Mutating a minibinder against a Xanthomonadaceae Mor domain protein

The starting design is a helical minibinder of 88 residues that sets its second, third and fourth helices against the target, a Mor transcription activator domain-containing protein from Xanthomonadaceae.

Starting design: SQPEVKAYYIGQLEELMRRAEAGESVAEVGEEFIEVLEEILVNVDLNPGLESVVEMILELADIQLPAGDLSREDLELFISITIRVLQN

Target: MAEDTKAEELTDALRDAFAANLRTAVAGLPAHQALQLADTLCRVQLDMLAGKRVTYKASKAIDGEAIAEDWRRGKTIQEIVEQHGCSRVTAYRYHPNKRTRKNKAA

Backbone model:
Amino acid sequence: MAEDTKAEELTDALRDAFAANLRTAVAGLPAHQALQLADTLCRVQLDMLAGKRVTYKASKAIDGEAIAEDWRRGKTIQEIVEQHGCSRVTAYRYHPNKRTRKNKAA
Amino acid sequence: SQPEVKAYYIGQLEELMRRAEAGESVAEVGEEFIEVLEEILVNVDLNPGLESVVEMILELADIQLPAGDLSREDLELFISITIRVLQN
């Protein structure tokens, strides 16, 4: 029970930090919406950790050029995720249109 | 142009919000919302902070929708915040 209280305190601190970061990123975002989104994020993450007990790992072998080529060939998001073992977000990070616009001064 | 691209997606998001508020299926509106988020990530120029918010919303929706855990309240929240992101 004492450890449950400690976890609740850490979760509360994380939620408040997420909400503050959201309001910094999105000008004019109402505090209550930032808190609601931060709360949903924390709840989903805790449910994933409690339910699965799996080690969360980002793939270190992501081949961004291969993902970009698959997009150019017209592969679906589902095909890319399955073939590369990556998340949707990772697949879109390597989208040819996005990489062109997102590239810093190169 | 980016202002025109943003206006296009704001319009689509406003329609999705109207459909959610009108009581259409969360699953159906949510699937279309995910498609719109994916298009935003490809077509809209967002600074890193704003892009991270869209990516987080996409990840949350992609987790909750197949599990049947996406509430109407959260769907409407996600749409509302995405609109505000595009207005930034």
């Amino acid at each position: 029970m004492a450890e449950d209280t400690k976890a609740e305190e850490l979760t509360d601190a994380l939620r408040d930090a997420f909400a503050a970061n959201l309001r910094t990123a999105v000008a004019g975002l109402p505090a209550h919406q930032a808190l609601q989104l931060a709360d949903t994020l924390c709840r989903v993450q805790l449910d994933m950790l409690a339910g699965k007990r799996v080690t969360y790992k980002a793939s270190k072998a992501i081949d961004g050029e291969a993902i970009a080529e698959d997009w150019r060939r017209g592969k679906t998001i589902q095909e890319i995720v399955e073939q590369h073992g990556c998340s949707r977000v990772t697949a879109y990070r390597y989208h040819p249109n996005k990489r062109t616009r997102k590239n810093k001064a190169a | 142009s980016q202002p025109e691209v943003k206006a296009y997606y704001i319009g689509q998001l406003e329609e999705l919000m109207r459909r959610a508020e009108a009581g259409e299926s969360v699953a159906e509106v949510g699937e279309e919302f995910i498609e719109v988020l994916e298009e935003i990530l490809v077509n809209v120029d967002l600074n890193p902070g704003l892009e991270s918010v869209v990516e987080m919303i996409l990840e949350l929706a992609d987790i909750q929708l197949p599990a049947g855990d996406l509430s109407r309240e959260d769907l409407e929240l996600f749409i509302s915040i995405t609109i505000r992101v595009l207005q930034n």

Helices 3 and 4 cover a hydrophobic target surface formed by Leu22, Val26, Leu37, Leu41 and Val44. Helices 2 and 3 meet a basic stretch around the target's Arg88, Tyr92, Arg93 and Lys98. All structures and effects here come from computing and comparing modelled complexes, not from measurement.

Each mutant is built on and judged against the template, the best design so far, and its mutations are kept only if it improves on it. Mutated residues always belong to the binder.

Do L41I and Q64N cost us any predicted binding? Leu41 grazes target Tyr92 and Lys98, and Gln64 rests on target Val44.

Prediction: Yes, some binding is lost. Ile41 meets target Tyr92, while Asn64 trades Val44 for a hydrogen bond to target Arg53. Packing also thins elsewhere, which may explain the loss.

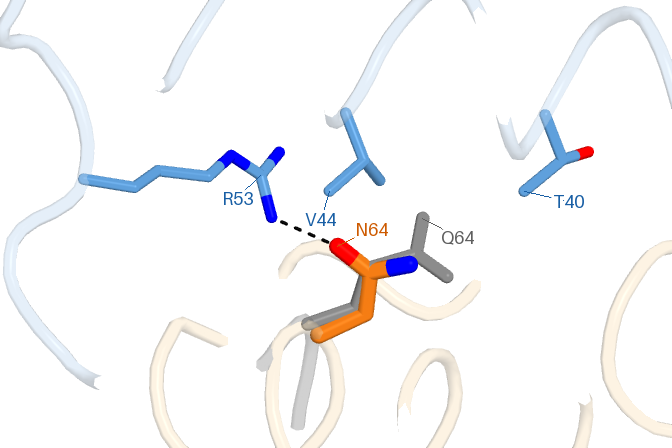
Q64N near target Thr40, Val44 and Arg53, with the old side chain gray, the new one orange and target residues blue. Each close-up shows one of several predicted models, with close polar atoms joined by dashes; some don't hold up in repeat predictions, and the text doesn't count them.

Do L50A, Q64E and N88Q make a better predicted binder? Leu50 touches target Val26, Gln64 target Val44, and Asn88 target Val26 and Ala27.

Prediction: No, a worse one. Glu64 adds a salt bridge to target Arg43, and Gln88 hydrogen-bonds to the target backbone. These apparently fail to offset lost packing, including that of binder Ile63 against target Met48.

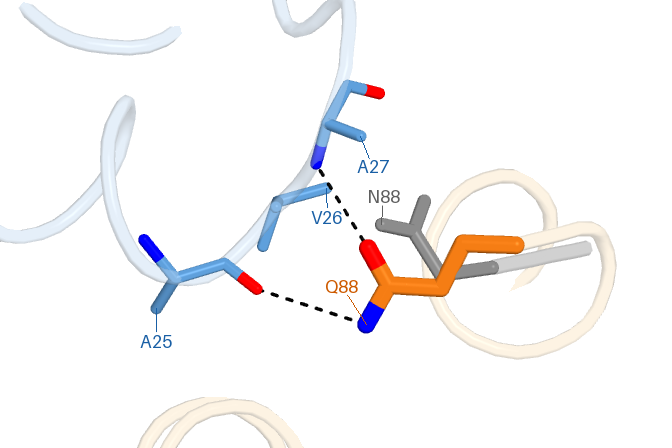
N88Q beside target Ala25, Val26 and Ala27.

If the binder carried L77F and F78M, would modelled binding get stronger? Leu77 lies against target Gln33, Gln36 and Leu37, and Phe78 against target Leu37 and Thr40.

Prediction: No, it would weaken sharply. No reliable pose emerges, so new contacts are unknown. Perhaps this closely packed patch cannot accommodate the altered shapes.

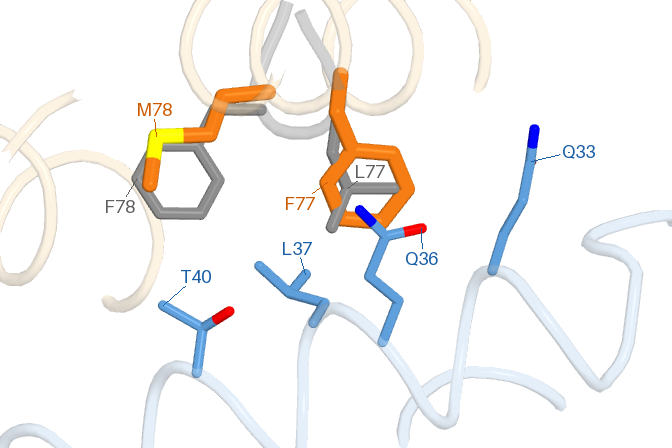
L77F and F78M with target Gln33, Gln36, Leu37 and Thr40.

Is the expected effect of E55W with N88R affinity-enhancing, affinity-reducing or affinity-neutral? Glu55 touches target Val89 and pairs with Arg93 and Lys98; Asn88 contacts target Val26 and Ala27.

Prediction: Affinity-reducing. Trp55 lies against target Val89, Tyr92 and Arg93, and Arg88 of the binder keeps only packing with target Ala27. The extra bulk probably cannot replace the salt bridges.

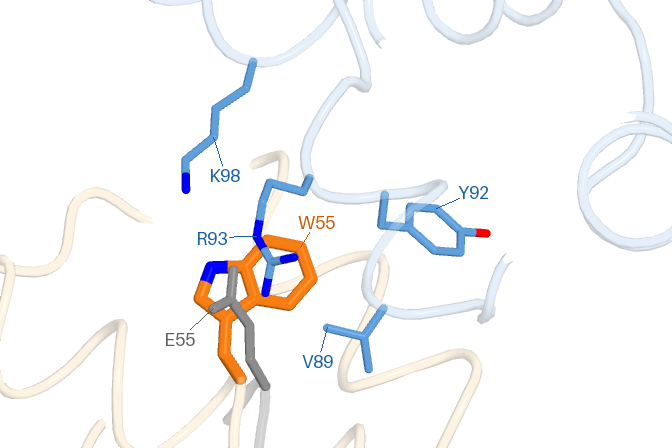
E55W among target Val89, Tyr92, Arg93 and Lys98.

Any predicted binding benefit from E38T, L41Y and L50P? Glu38 engages target Arg88 and Tyr92, Leu41 grazes target Tyr92 and Lys98, and Leu50 touches target Val26.

Prediction: Yes, a benefit, and this mutant becomes the template. Tyr41 settles against target Tyr92, Arg93 and Lys98, with a backbone hydrogen bond to the lysine. Thr38 hydrogen-bonds to target Arg88, while Pro50 makes little contact. The tyrosine's broader packing is a plausible cause, though it is not tested alone.

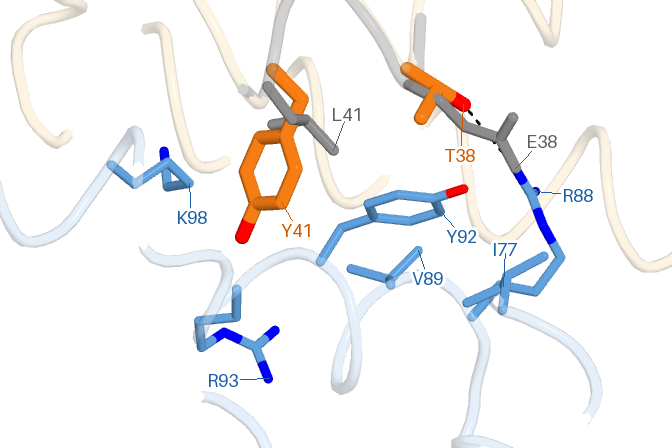
E38T and L41Y with target Arg88, Tyr92, Arg93 and Lys98.

Suppose someone swaps in G49A and R84H. Is that an upgrade for predicted binding? Gly49 skims target Ala25; Arg84 lies along target Val26, Gly28, Leu29 and Pro30, hydrogen-bonding to Gly28's backbone.

Prediction: No, a downgrade. Ala49 gains packing and His84 bonds to target Gln33, but the histidine leaves target Val26 and Gly28. Reduced coverage of that loop may be responsible.

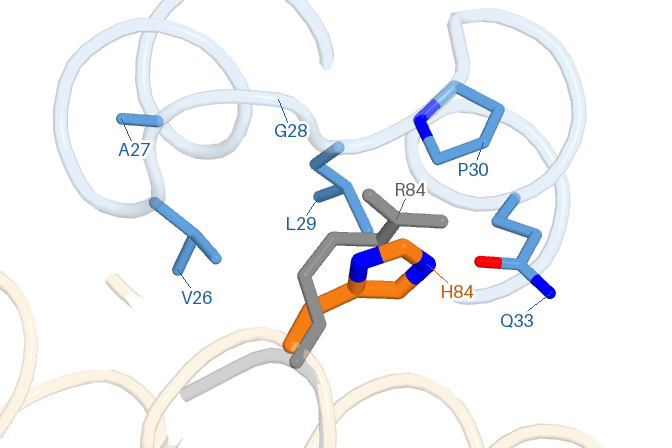
R84H beside target Val26 through Pro30 and Gln33.

Do V42N, E55Q and L77F cost any modelled binding? Val42 sits by target Tyr92 and His95, Glu55 pairs with target Arg93, and Leu77 contacts target Gln33, Gln36 and Leu37.

Prediction: Yes, a great deal. The binder cannot be placed with confidence. The same happens in the earlier L77F mutant, making phenylalanine a suspect, although neither mutant isolates it.

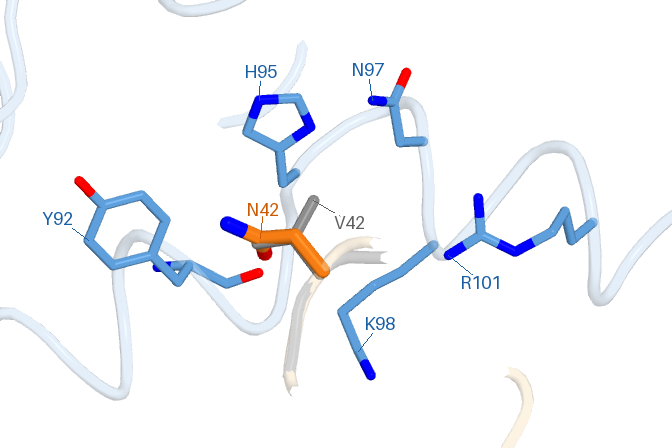
V42N, overlaid on the template's pose, near target Tyr92, His95, Asn97 and Arg101.

Do Q64L and V85I make a better binder in the model? Gln64 rests on target Val44, and Val85 on target Val26.

Prediction: Yes, they do, and both join the template. Leu64 and Ile85 keep the same partners, and a few contacts elsewhere disappear, so contacts alone do not explain the gain. More hydrophobic side chains may suit these target valines better.

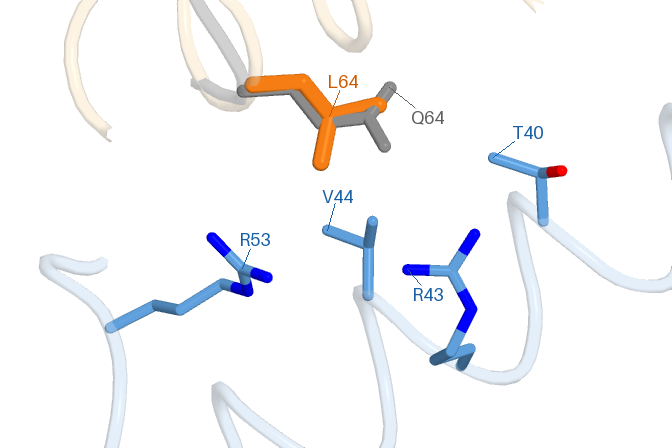
Q64L with target Thr40, Arg43, Val44 and Arg53.

With Y41F, E55R and S80N, would predicted binding strengthen? Tyr41 contacts target Tyr92, Arg93 and Lys98, Glu55 pairs with target Arg93, and Ser80 hydrogen-bonds to target Gln33.

Prediction: No, it would weaken greatly. Phe41 shifts to target Val89, Arg55 finds no lasting partner and Asn80 loses the hydrogen bond. A positive charge facing this basic stretch is probably repelled.

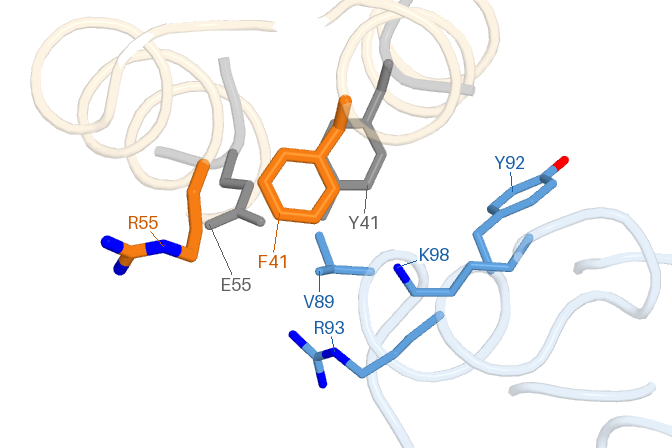
Y41F and E55R near target Val89, Tyr92, Arg93 and Lys98.

Are V42L, D62S and R84S together expected to enhance affinity, reduce it or leave it alone? Val42 touches target Tyr92 and His95, Asp62 pairs with target Arg88, and Arg84 lines the target's Gly28 loop.

Prediction: They reduce it. Leu42 adds contacts with target Lys98 and Arg99, but both serines are largely disengaged, probably too short to reach the former partners.

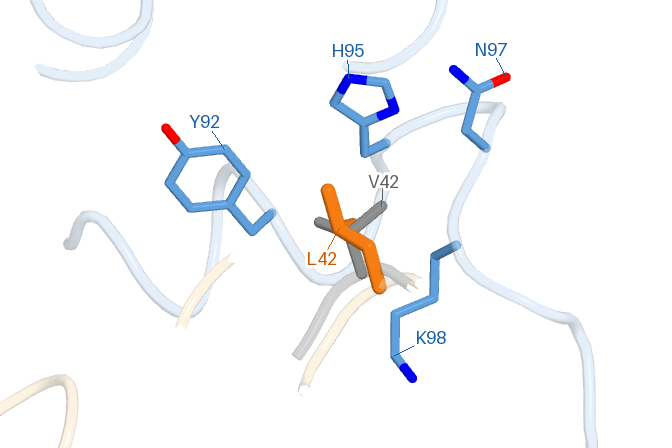
V42L with target Tyr92, His95, Asn97 and Lys98.

Any computed binding benefit from E51P and F78I? Glu51 forms a salt bridge with target Lys98, and Phe78 presses on target Leu37.

Prediction: None; they are a serious liability. Pro51 has no stable contact, and Ile78 scarcely reaches the leucine. Beyond these losses, proline may distort helix 3 here.

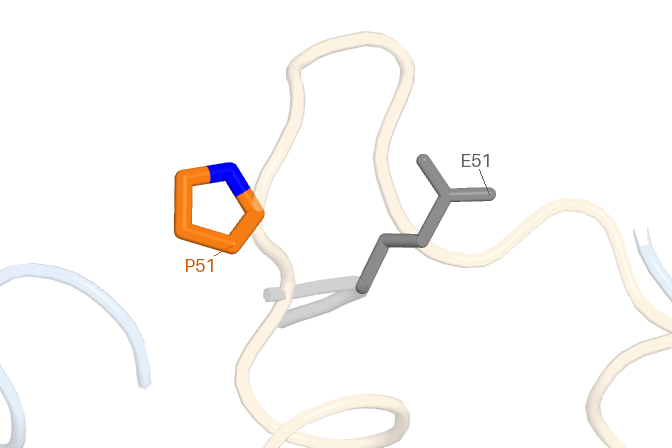
E51P, with the template overlaid on the mutant's pose.

Suppose the binder takes T38E, Y41L and I81V. Is that a predicted upgrade? Thr38 contacts target Arg88 and Tyr92, Tyr41 target Tyr92, Arg93 and Lys98, and Ile81 target Leu29 and Leu37.

Prediction: No, a steep downgrade. Glu38 restores a salt bridge to target Arg88 and Val81 keeps the isoleucine's partners, but Leu41 makes only glancing contact. Losing the tyrosine's packing likely contributes.

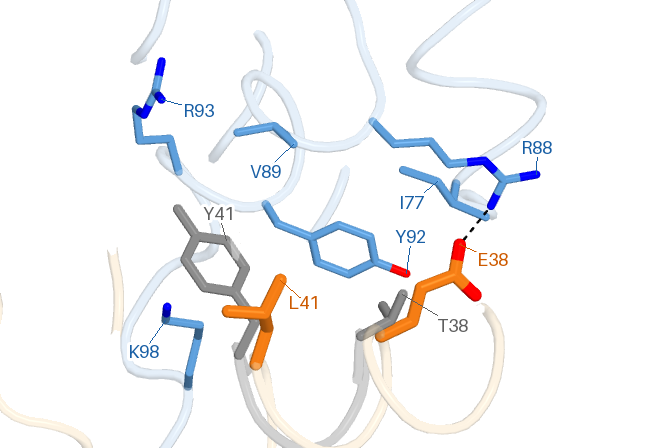
Y41L and T38E near target Arg88, Tyr92, Arg93 and Lys98.

Do D69N, R84K and I85Y cost us predicted binding? In this template, Asp69 pairs with target Arg53, Arg84 lines the target's Gly28 loop, and Ile85 touches target Val26.

Prediction: Yes, the loss is large. Tyr85 stays on the valine, but Asn69 gives up the salt bridge, and Lys84 bonds to target Gln33 instead of the loop backbone. Either lost interaction could matter.

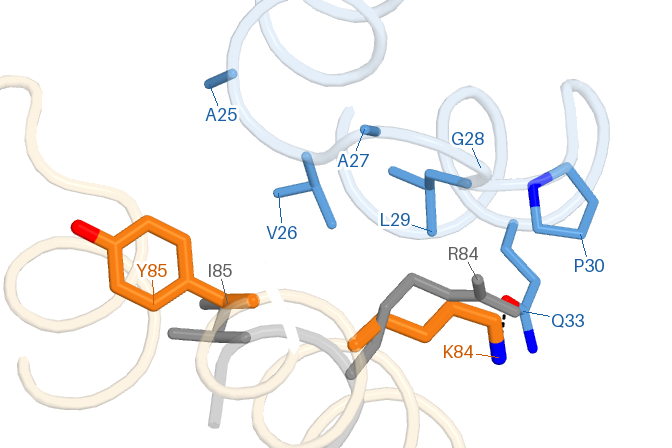
R84K and I85Y beside target Ala25 through Pro30 and Gln33.

Do E55D and R84Y make a better predicted binder? Glu55 contacts target Val89 and Arg93, while Arg84 follows the target's Gly28 loop.

Prediction: No, a far worse one. Asp55 keeps the salt bridge but leaves target Val89; Tyr84 still covers the loop and bonds to its backbone. Binder Thr38, Ser80 and Asn88 lose hydrogen bonds, suggesting a shifted fit, though contacts only partly explain so large a drop.

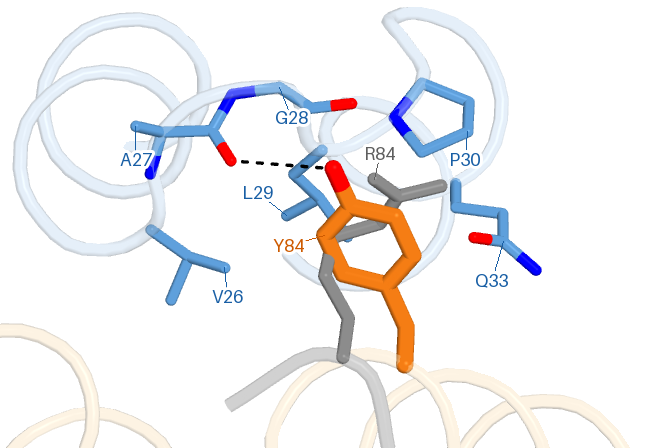
R84Y beside target Val26 through Pro30 and Gln33.

If the binder carried N43Q, E55Y and S80Q, would computed binding get stronger? Asn43 skims target Arg101, Glu55 contacts target Val89 and Arg93, and Ser80 bonds to target Gln33.

Prediction: No, it would weaken instead. Gln43 reaches target Lys102 and Gln80 keeps the hydrogen bond. Tyr55 retains only target Val89, and binder Tyr41 loosens its hold, again suggesting that glutamate suits position 55.

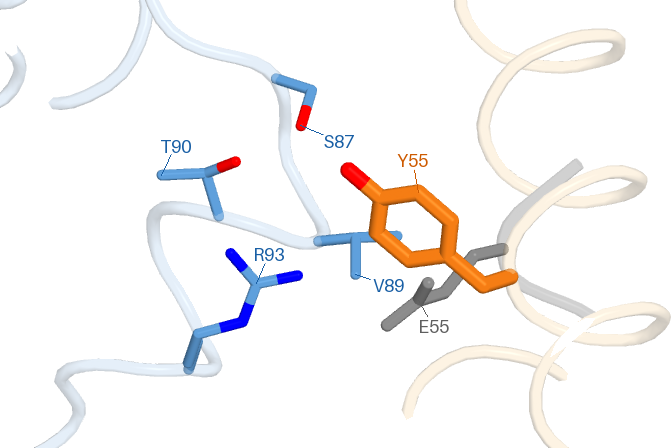
E55Y with target Ser87, Val89, Thr90 and Arg93.

How is T38E with D45E expected to rate: affinity-enhancing, affinity-reducing or affinity-neutral? Thr38 hydrogen-bonds to target Arg88 and touches Tyr92; Asp45 brushes target Arg101.

Prediction: Affinity-reducing. Glu38 makes a salt bridge to target Arg88 and a hydrogen bond to Tyr92, while Glu45 brushes target Thr100. These contacts do not account for the decline.

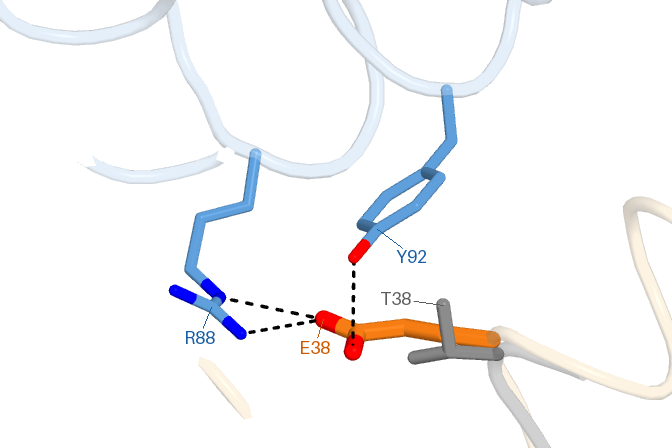
T38E with target Arg88 and Tyr92.

Any modelled binding benefit from L64F, D69H and D74E? Leu64 rests on target Val44, Asp69 pairs with target Arg53, and Asp74 engages target Thr40 and Arg43.

Prediction: None; they are a major liability. Phe64 spreads across target Thr40, Arg43 and Val44, and Glu74 keeps the polar contacts. His69 exchanges the salt bridge for a backbone hydrogen bond to target Arg43. The lost charge pair, or crowding, may outweigh the added packing.

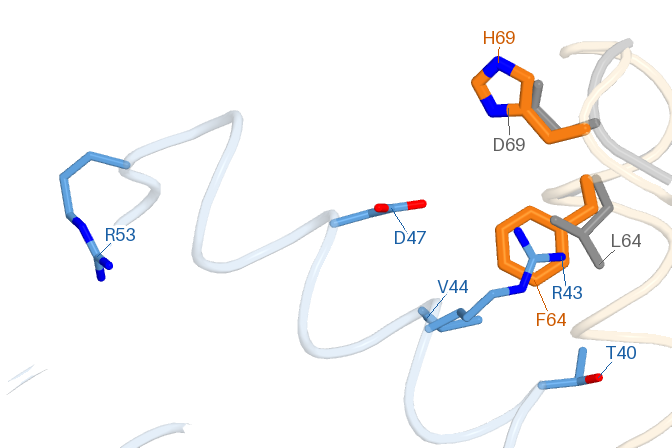
L64F and D69H near target Thr40, Arg43, Val44 and Arg53.

Suppose someone swaps in D69E, E73D and L77K. Is predicted binding upgraded? Asp69 pairs with target Arg53, Glu73 grazes target Gln36, and Leu77 contacts target Gln33, Gln36 and Leu37.

Prediction: No, it is heavily downgraded. Glu69 preserves the salt bridge, but Asp73 disengages and Lys77 retains only target Gln36. A charge probably sits poorly beside the target's hydrophobic Leu37.

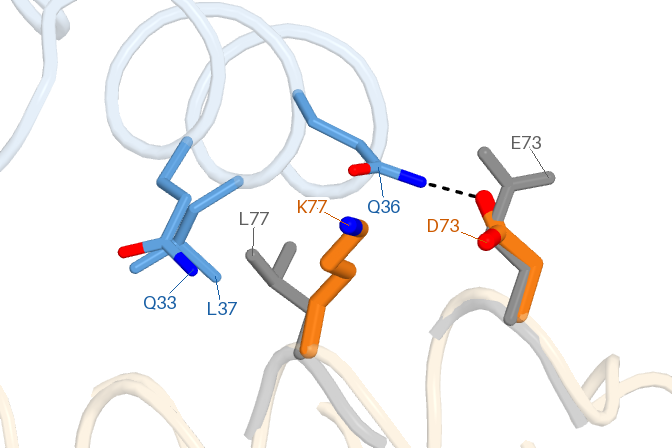
L77K and E73D with target Gln33, Gln36 and Leu37.

Do I34L, Y41V and R84H cost any computed binding? Ile34 skims target Arg88, Tyr41 contacts target Tyr92, Arg93 and Lys98, and Arg84 lines the target's Gly28 loop.

Prediction: Yes, binding drops. Leu34 and Val41 make little or no contact. His84 bonds to the loop backbone but leaves target Val26 and Pro30. Reduced packing at positions 41 and 84 is a likely cause.

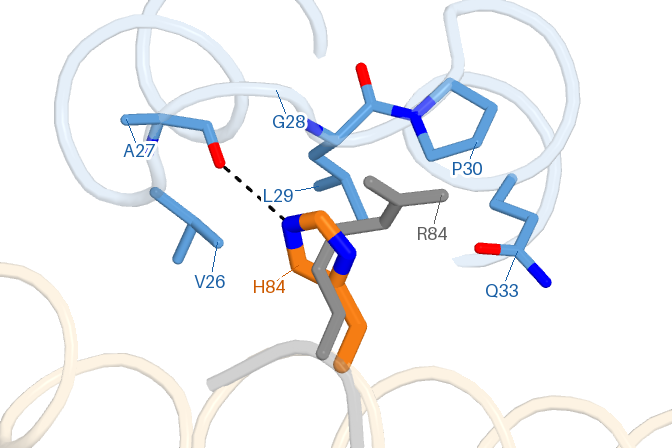
R84H near target Val26 through Pro30 and Gln33.

The best design overall carries E38T, L41Y, L50P, Q64L and V85I. It is predicted to bind far better than the start, with a confidently modelled interface.

Final design: SQPEVKAYYIGQLEELMRRAEAGESVAEVGEEFIEVLTEIYVNVDLNPGPESVVEMILELADILLPAGDLSREDLELFISITIRILQN

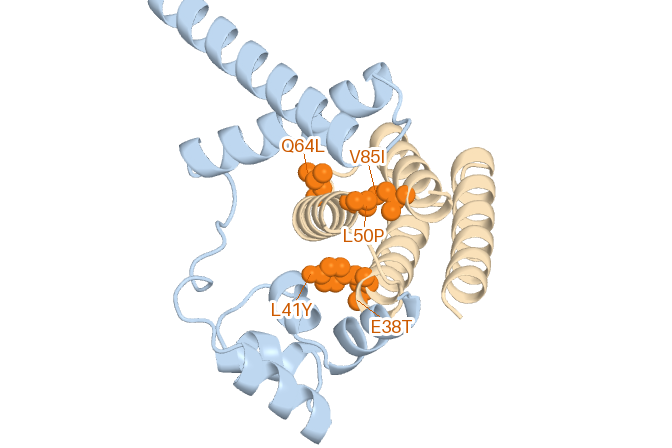
The final complex, with the target pale blue, the binder pale orange and side chains that differ from the start as orange spheres.

What does this target want from a binder? Because mutations come in groups, preferences at single positions are inferences. The predictions favor a hydrophobic center, with binder Leu77, Phe78 and Ile81 around target Leu37, and aliphatic Leu64 and Ile85 on target Val44 and Val26. Binder Val53, Met56, Leu60 and Ile63 also line this surface but are never varied.

Against the target's basic stretch, they favor tyrosine at binder position 41, threonine at 38, glutamate at 51 and 55, and aspartate at 62. Elsewhere they favor binder Asp69 and Asp74 facing target Arg53 and Arg43, and binder Arg84 stretched along the target's Gly28 loop.

They disfavor aromatic or positively charged residues at 77, smaller side chains at 41, removal of the salt-bridging acids, and every tested replacement of binder Glu55 or Arg84, even those that keep the charge.